# Editing a minibinder against a spore cortex-lytic protein

The binder covered a face of β-strands and its neighbouring loops on a spore cortex-lytic protein from Eubacteriales, possibly a single domain of that protein. All structures and effects on binding described here were predicted computationally, and none was measured.

Target sequence: MDAFGTILTRVYTSRAQIPVSGATVAFTQRGAEGRHKLLAVRVTDGNGRTAPVQVSTPDDAASESPGTVEPFAVCDIWAESPGYELLVVENVQIFPNTETIQDLELIPLPEQTDALLPEHPVNIPPQSL

Starting binder, 89 residues: SALEKFKLLIQKMIEYLQEEGDSDFDEVIEELEEVMGVDDPEEFMDKFEEILEKIVEIFEVSDAEVIRFFLRYYRKIFKLLQKLKAEAQ

The two are predicted to dock like this:
């Protein structure tokens, strides 16, 4: 692989596409034995967007040859914010010299009690949660 | 103080990484334990950011719940780093 593409995300909730700021987004690739290798982590801004991530891809010339080279790189995307289900979007295709914008809809947790600790600013209890 | 609260969060990170039992994190855990002794906020931030880069480079897991847990802690880390940088100004 000797080319690059970029990917960024728009994280939102509900039909009105309300942006989710402060969501954490991981970009991973499948490694050996089904493991996930972390490429980057981003936190969404006030518009629910992450800064771009550069991803190595096959060269366009190599992908045009008959044979075994796919024309894109593949990544998985993981998005988390308190009160929402973890979202995983698998097998996102990233093409050389192209910016991919992946929309991520977070679904609220219907049975989640309010978080007691991780969401309180600067008040982390000692030893216990 | 923000530094003391940051160290509480790092202690939880150490405990989580130890519970996972992945020896690839052994050096990072040791470095996290050493940074707990740093009292200068600027030195603390510099050393912690280097450790965080190492975590990202070696983070390879088979369990999606580990990724979810890391993302929650990363968000807290990000907020505390921004606060420390503001206080160091």
């Amino acid at each position: 692989m000797d080319a690059f593409g970029t990917i960024l995300t728009r994280v939102y909730t509900s039909r009105a596409q309300i942006p989710v700021s402060g969501a954490t987004v991981a970009f991973t690739q499948r490694g050996a034995e089904g493991r996930h290798k972390l490429l980057a982590v981003r936190v969404t801004d006030g518009n629910g967007r992450t800064a771009p991530v550069q991803v190595s891809t096959p060269d366009d010339a190599a992908s045009e040859s008959p044979g075994t080279v796919e024309p894109f790189a593949v990544c998985d995307i993981w998005a988390e914010s308190p009160g929402y289900e973890l979202l995983v979007v698998e097998n996102v295709q990233i093409f050389p010299n192209t910016e991919t914008i992946q929309d991520l809809e977070l679904i609220p947790l219907p049975e989640q009690t309010d978080a007691l600790l991780p969401e309180h600013p600067v008040n982390i209890p000692p030893q216990s949660l | 103080s923000a530094l003391e609260k940051f160290k509480l969060l790092i202690q939880k990170m150490i405990e989580y990484l130890q519970e996972e039992g992945d020896s690839d994190f052994d050096e990072v855990i040791e470095e996290l334990e050493e940074v707990m002794g740093v009292d200068d906020p600027e030195e603390f931030m510099d050393k912690f950011e280097e450790i965080l880069e190492k975590i990202v480079e070696i983070f390879e897991v088979s369990d999606a719940e580990v990724i979810r847990f890391f993302l929650r802690y990363y968000r807290k880390i990000f907020k505390l780093l921004q606060k420390l940088k503001a206080e160091a100004q």

In the starting model, the end of the binder's third helix and the following loop ran along target residues R35 to L38. Its fourth helix lay across target T24, A26, V41, V43, W78 and E80. Each candidate was made from the best design so far, the incumbent, and compared with it. Edited positions always belong to the binder.

## 1. Positions 59 and 61

The first candidate changed F to A at position 59 and V to Y at position 61. In the loop, F59 had rested against target L38 and shared a backbone hydrogen bond with it, while V61 had paired backbones with target H36.

The edits were expected to make little difference, and the incumbent stayed. The binder shifted, leaving A59 grazing target H36 and Y61 without a steady partner. Bonds to target K37 and R35 also disappeared. The contacts did not explain why these losses cost so little.

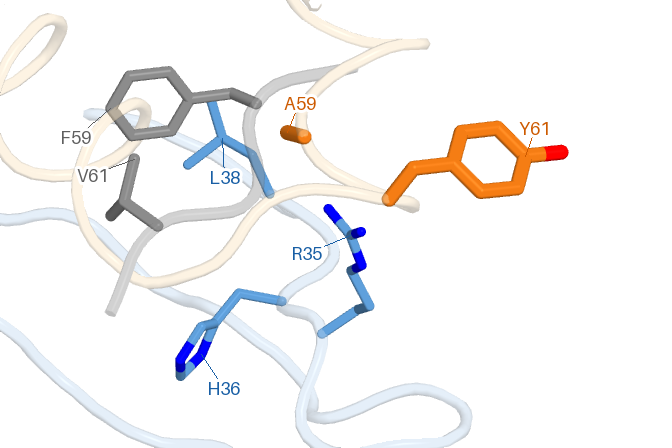
F59A and V61Y near target R35, H36 and L38, with the old binder laid onto the new pose (old side chains gray, new ones orange, target residues blue). Each close-up shows one of several predicted models, with close polar atoms joined by dashes; the text counts only contacts that most of the models share.

## 2. Positions 68 and 75

Two arginines of the fourth helix were edited, R to V at position 68 and R to Q at position 75. They had leaned on target L86 and P82, respectively.

This pair was expected to hurt binding and was dropped. No reliable pose emerged. Valine is short and favors helices less than arginine does, which may have mattered, but the two effects could not be separated.

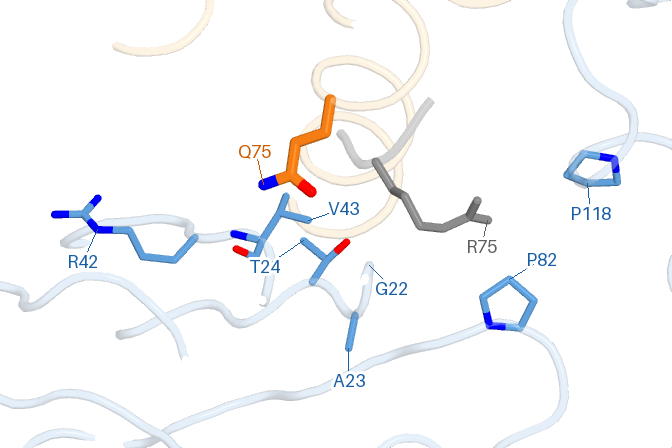
R75Q, laid onto the earlier design's pose, near target G22, T24 and P82.

## 3. Positions 60 and 61

This candidate combined E to S at position 60 with V to Y at position 61. E60 had formed a salt bridge with target R35, and V61 a backbone bond with target H36.

The expected effect was neutral, so neither edit was kept. In a shifted pose, S60 only brushed target H36 and K37, and backbone bonds to target K37 and L38 were lost. Y61 now lay against target K37, perhaps offsetting some of the loss.

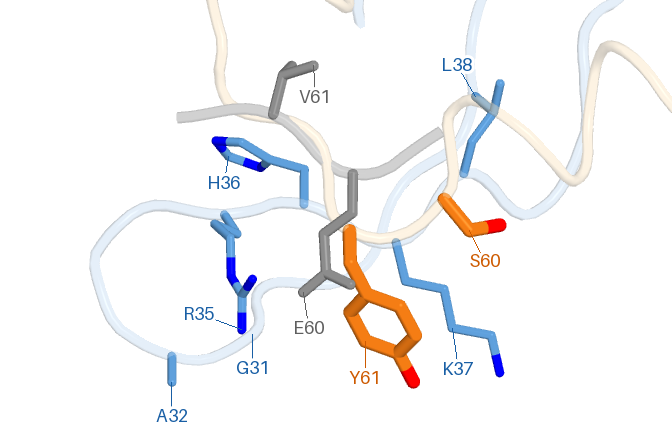
E60S and V61Y beside target R35, H36, K37 and L38.

## 4. Positions 62 and 64

The edits were S to W at position 62 and A to V at position 64. S62 had just reached target R35, and A64 had sat against target W78.

Neither help nor harm was expected, and the incumbent remained. The candidate's placement was uncertain, so it gave no evidence that the larger side chains found useful contacts.

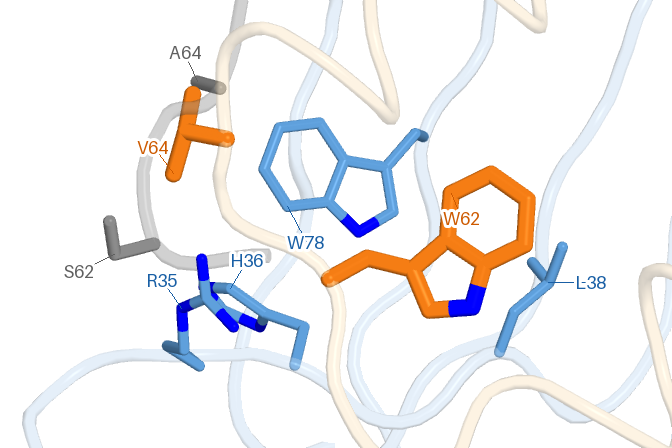
S62W and A64V near target R35, H36 and W78.

## 5. Position 69

A single edit, F to R at position 69, was made in the fourth helix. F69 had no consistent contact with the target.

The edit was expected to help greatly, and the candidate became the incumbent. R69 made no consistent contact either. Binder I67 gained target A26 and left H36, while binder A64 loosened from target W78. The gain was probably indirect: replacing an aromatic group with a charged, helix-friendly side chain may have changed how the helix settled.

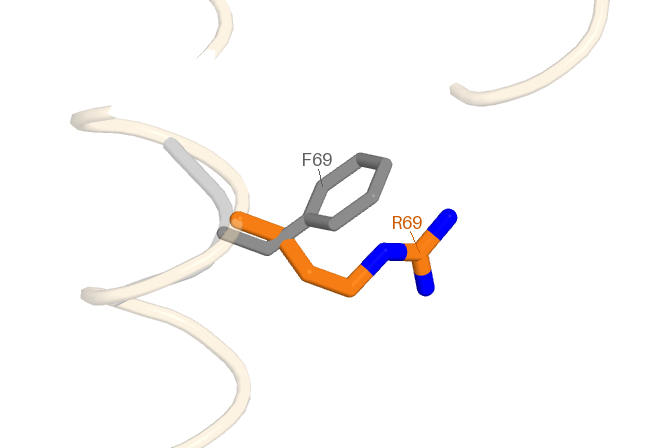
F69R, with no target residue close enough to be drawn.

## 6. Positions 70 and 71

Here the edits were F to Q at position 70 and L to F at position 71. F70 had contacted target L38, and L71 had nestled among target T24, A26, V41 and E80.

Together they were expected to hurt severely and were discarded. The model could not place the binder with confidence. Glutamine may have been too polar for target L38, or phenylalanine too bulky for the leucine's site.

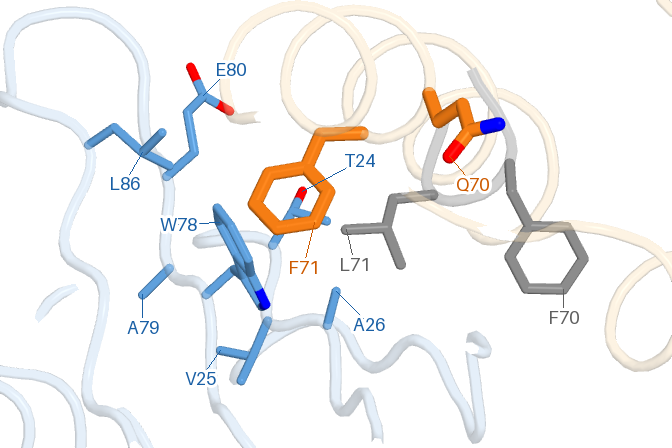
F70Q and L71F with target T24, A26, W78 and E80.

## 7. Positions 57 and 75

E to D at position 57 was paired with R to Q at position 75. E57 had made a hydrogen bond involving backbone with target K37. In the incumbent, R75 had formed a salt bridge with target E80 and touched P82.

Expected binding was essentially unchanged, and the incumbent held. The shorter D57 hardly reached target K37. Q75 gave up the salt bridge but stayed against target P82 and hydrogen-bonded to the backbone of G22, suggesting that a neutral amide could serve there.

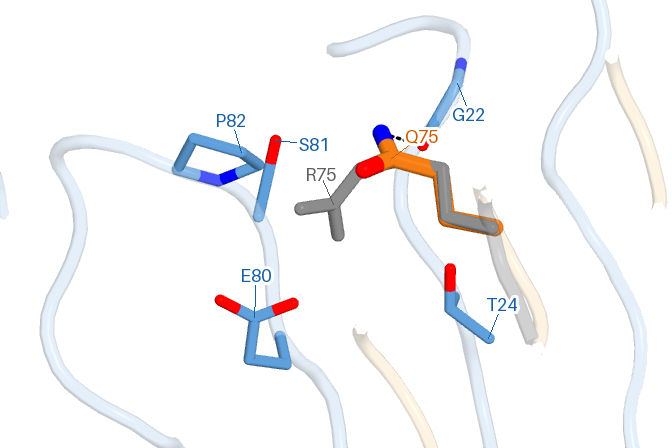
R75Q among target G22, T24, E80 and P82.

## 8. Positions 59 and 70

This candidate changed F to Q at position 59 and F to E at position 70. Both phenylalanines had pressed on target L38.

The pair was expected to hurt substantially and was not retained. No dependable pose was found. Surrounding a leucine with polar groups in place of two aromatic rings plausibly removed a hydrophobic anchor.

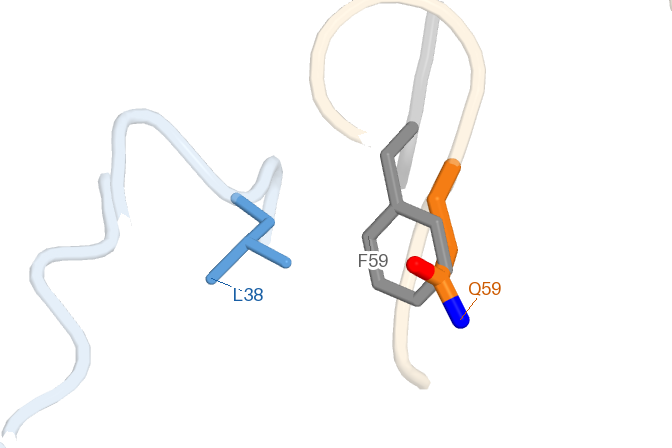
F59Q beside target L38.

## 9. Positions 68 and 70

The edits were R to Q at position 68 and F to M at position 70. R68 had stretched along target E80 and L86, and F70 had covered target L38.

Expected to hurt badly, this candidate was set aside. Its pose was unresolved. Methionine is hydrophobic, so the shape of the ring may have mattered at position 70, although losing the long, positive R68 near target E80 could equally have been responsible.

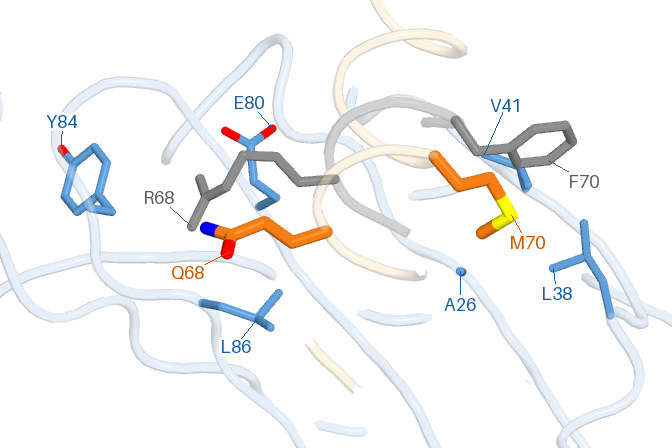
R68Q and F70M near target L38, V41, E80 and L86.

## 10. Positions 64 and 74

A to L at position 64 accompanied Y to F at position 74. A64 had lightly touched target W78 and L86, while Y74 had lain across target T24, V41 and V43.

The edits were expected to do considerable harm, and the incumbent stood. There was no trustworthy pose to inspect. Leucine may have crowded the interface, or the tyrosine hydroxyl may have been useful beside target T24.

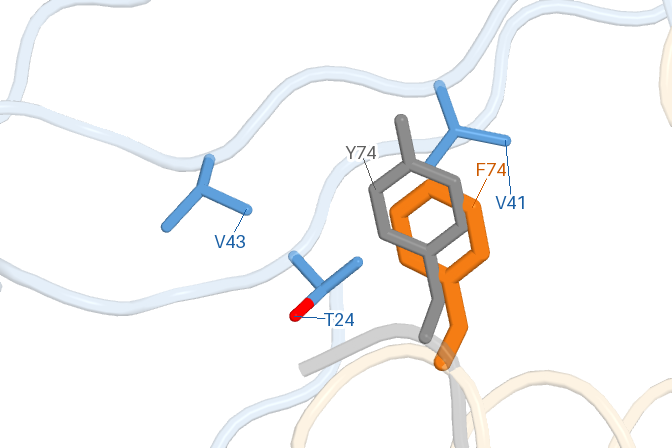
Y74F, laid onto the earlier design's pose, over target T24, V41 and V43.

## 11. Positions 71 and 74

This candidate carried L to T at position 71 and Y to F at position 74. Both old residues had contacted target T24 and V41, with L71 also reaching A26 and E80, and Y74 reaching V43.

Again the edits were expected to hurt severely and were rejected. The binder had no well-defined placement. The smaller, polar threonine may have underfilled the leucine's site. F74 had now appeared in two heavily penalized candidates, though never alone.

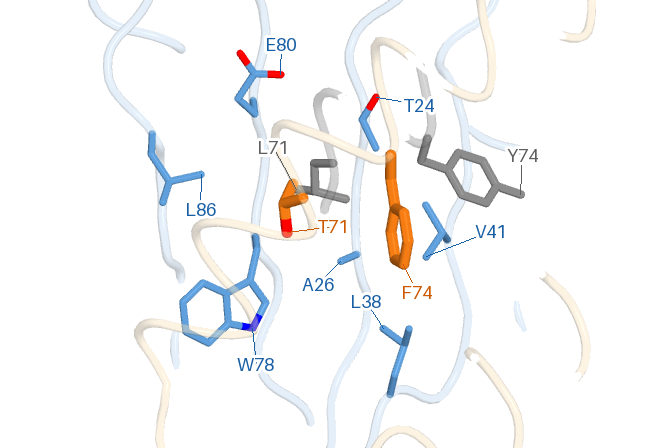
L71T and Y74F near target T24, A26, V41 and E80.

## 12. Positions 59 and 75

The edits were F to L at position 59 and R to T at position 75. F59 had touched target L38, and R75 had engaged target E80 and P82.

The pair was expected to hurt a great deal and went no further. Its pose could not be settled. Since alanine at position 59 had been tolerated in an earlier background, suspicion fell somewhat more on T75, which is short, β-branched and poorly suited to a helix.

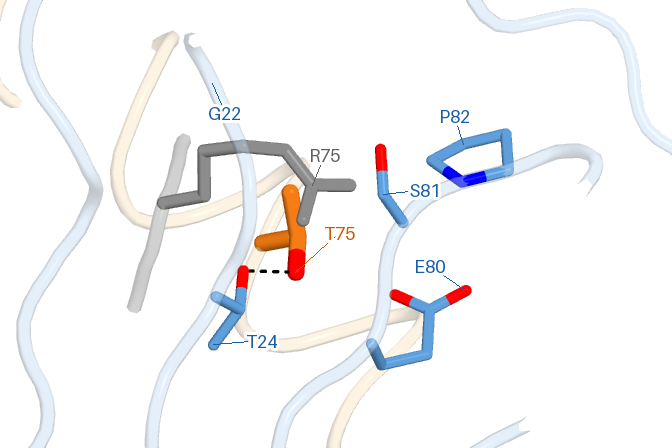
R75T near target G22, T24, E80 and P82.

## 13. Positions 37 and 67

G to Q at position 37 was combined with I to M at position 67. Binder G37, in the second helix, had no regular target contact, whereas I67 had rested on target A26 and W78.

No appreciable change was expected, and the incumbent continued. Q37 remained outside the interface. M67 kept both of the isoleucine's partners, consistent with one hydrophobic side chain standing in for another.

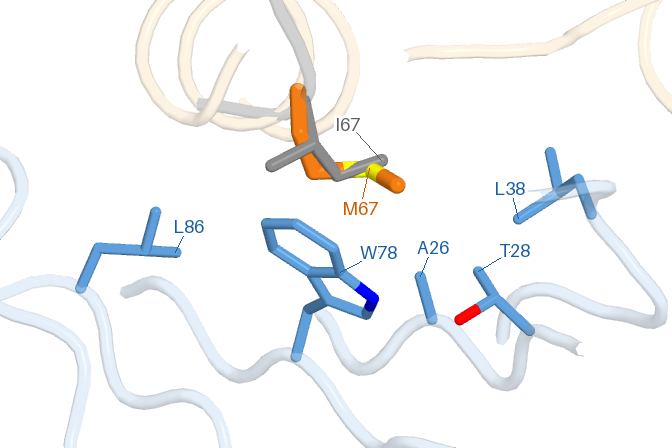
I67M among target A26, T28, L38 and W78.

## 14. Positions 60 and 64

This candidate changed E to Q at position 60 and A to G at position 64. E60 had formed the salt bridge to target R35, and A64 had skimmed target W78 and L86.

The combination was expected to hurt and was abandoned. Q60 only grazed target R35 and H36, G64 kept the same faint contacts, and binder E57 lost its bond to target K37. The missing charge may have contributed, but serine at position 60 had been tolerated earlier, so helix loosening by glycine was also plausible.

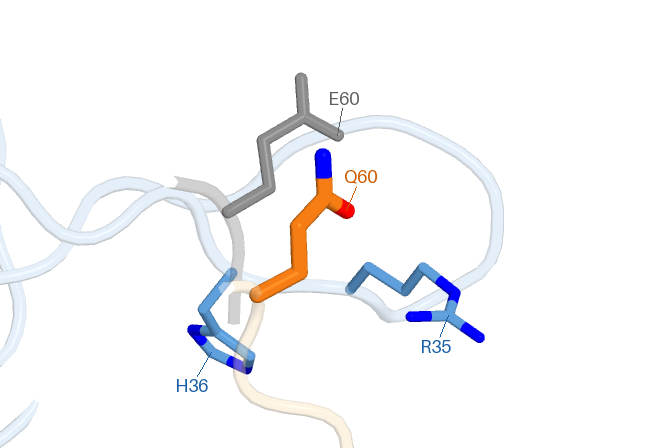
E60Q beside target R35 and H36.

## 15. Positions 67 and 80

The edits were I to M at position 67 and L to G at position 80. I67 had contacted target A26 and W78. Binder L80, late in the fourth helix, had no lasting target contact.

These edits were expected to help, and both entered the incumbent. M67 retained the same partners and G80 gained none, but the binder shifted and its S62 settled against target R35. Because M67 had appeared in a neutral candidate, G80 or the combination may have driven the repositioning. Neither was tested alone.

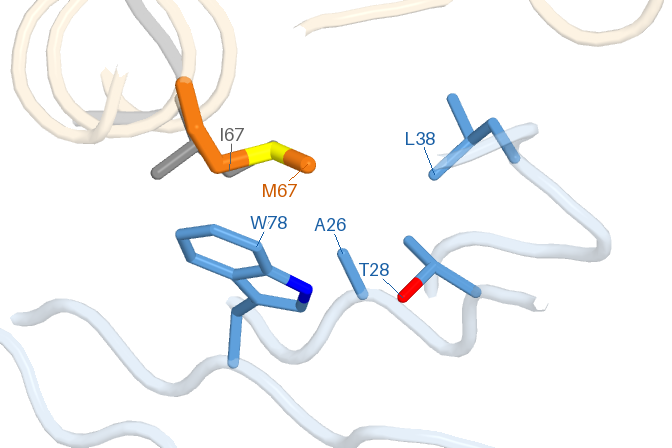
I67M near target A26, L38 and W78, with the old binder laid onto the new pose.

## 16. Positions 61 and 75

V to T at position 61 was paired with R to Q at position 75. V61 had shared a backbone bond with target H36, and R75 had by now formed a hydrogen bond to the backbone of target G22.

The pair was expected to help, making this candidate the incumbent. T61 and Q75 preserved both bonds. As the pose shifted, binder V56 reached target V41 and binder E60 added packing and a backbone hydrogen bond with target R35, while M67 left target A26. Closer seating of the loop may explain the gain, which could not be assigned to either edit.

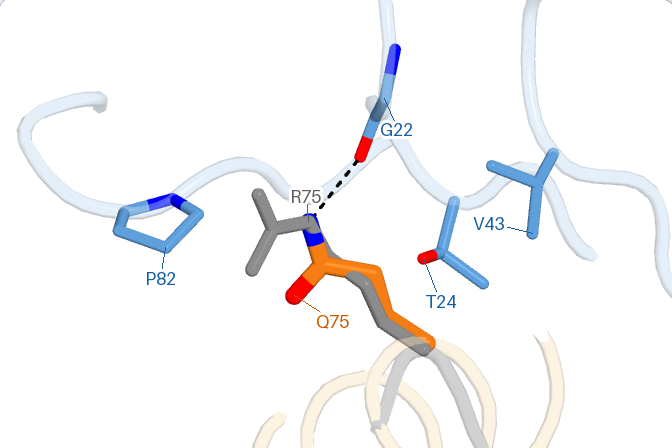
R75Q near target G22, T24, V43 and P82.

## The resulting design and the target's preferences

Candidate 16 was the best design overall. It carried T61, M67, R69, Q75 and G80, had a confidently modelled interface, and was expected to bind far better than the starting design.

Final binder: SALEKFKLLIQKMIEYLQEEGDSDFDEVIEELEEVMGVDDPEEFMDKFEEILEKIVEIFETSDAEVMRRFLRYYQKIFKGLQKLKAEAQ

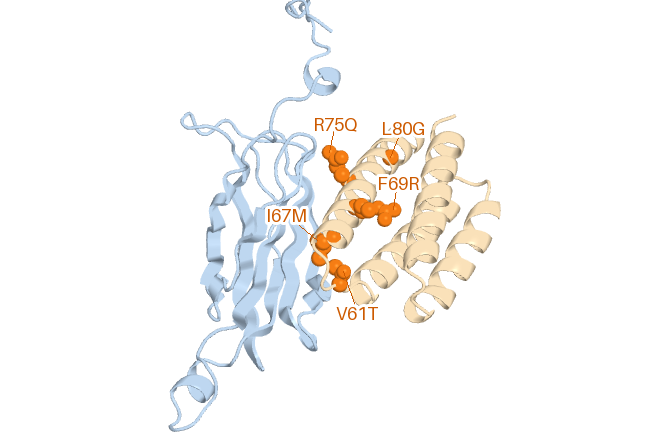
The whole final complex, with the target pale blue, the binder pale orange and side chains that differ from the start as orange spheres.

The predictions favored hydrophobic cover for the target's strands. Binder V56, F59, M67 and F70 surrounded target L38, and M67 and the small A64 met target W78. Binder L71 sat on target T24, A26 and E80, Y74 spanned target T24, V41 and V43, and F78 also covered target V43. Every candidate altering F70, L71 or Y74 fared much worse, always with a second edit present, so these were the residues to preserve.

Around that patch, the predictions favored polar partners. Binder positions 57 to 61 hydrogen-bonded along target R35 to L38, with an acidic E60 facing R35 and a compact threonine at position 61, although this loop tolerated some disruption. Binder R72 paired with target E80, R68 leaned on target L86, and position 75 accepted a long hydrogen-bond donor, arginine or glutamine, for the backbone of target G22.

The predictions argued against combinations that made the cover of target L38 polar, resized L71, removed the hydroxyl of Y74, shortened R68 or put threonine at position 75. They also favored looking beyond direct contacts, since the one large gain came from arginine at position 69, which had no steady contact with the target.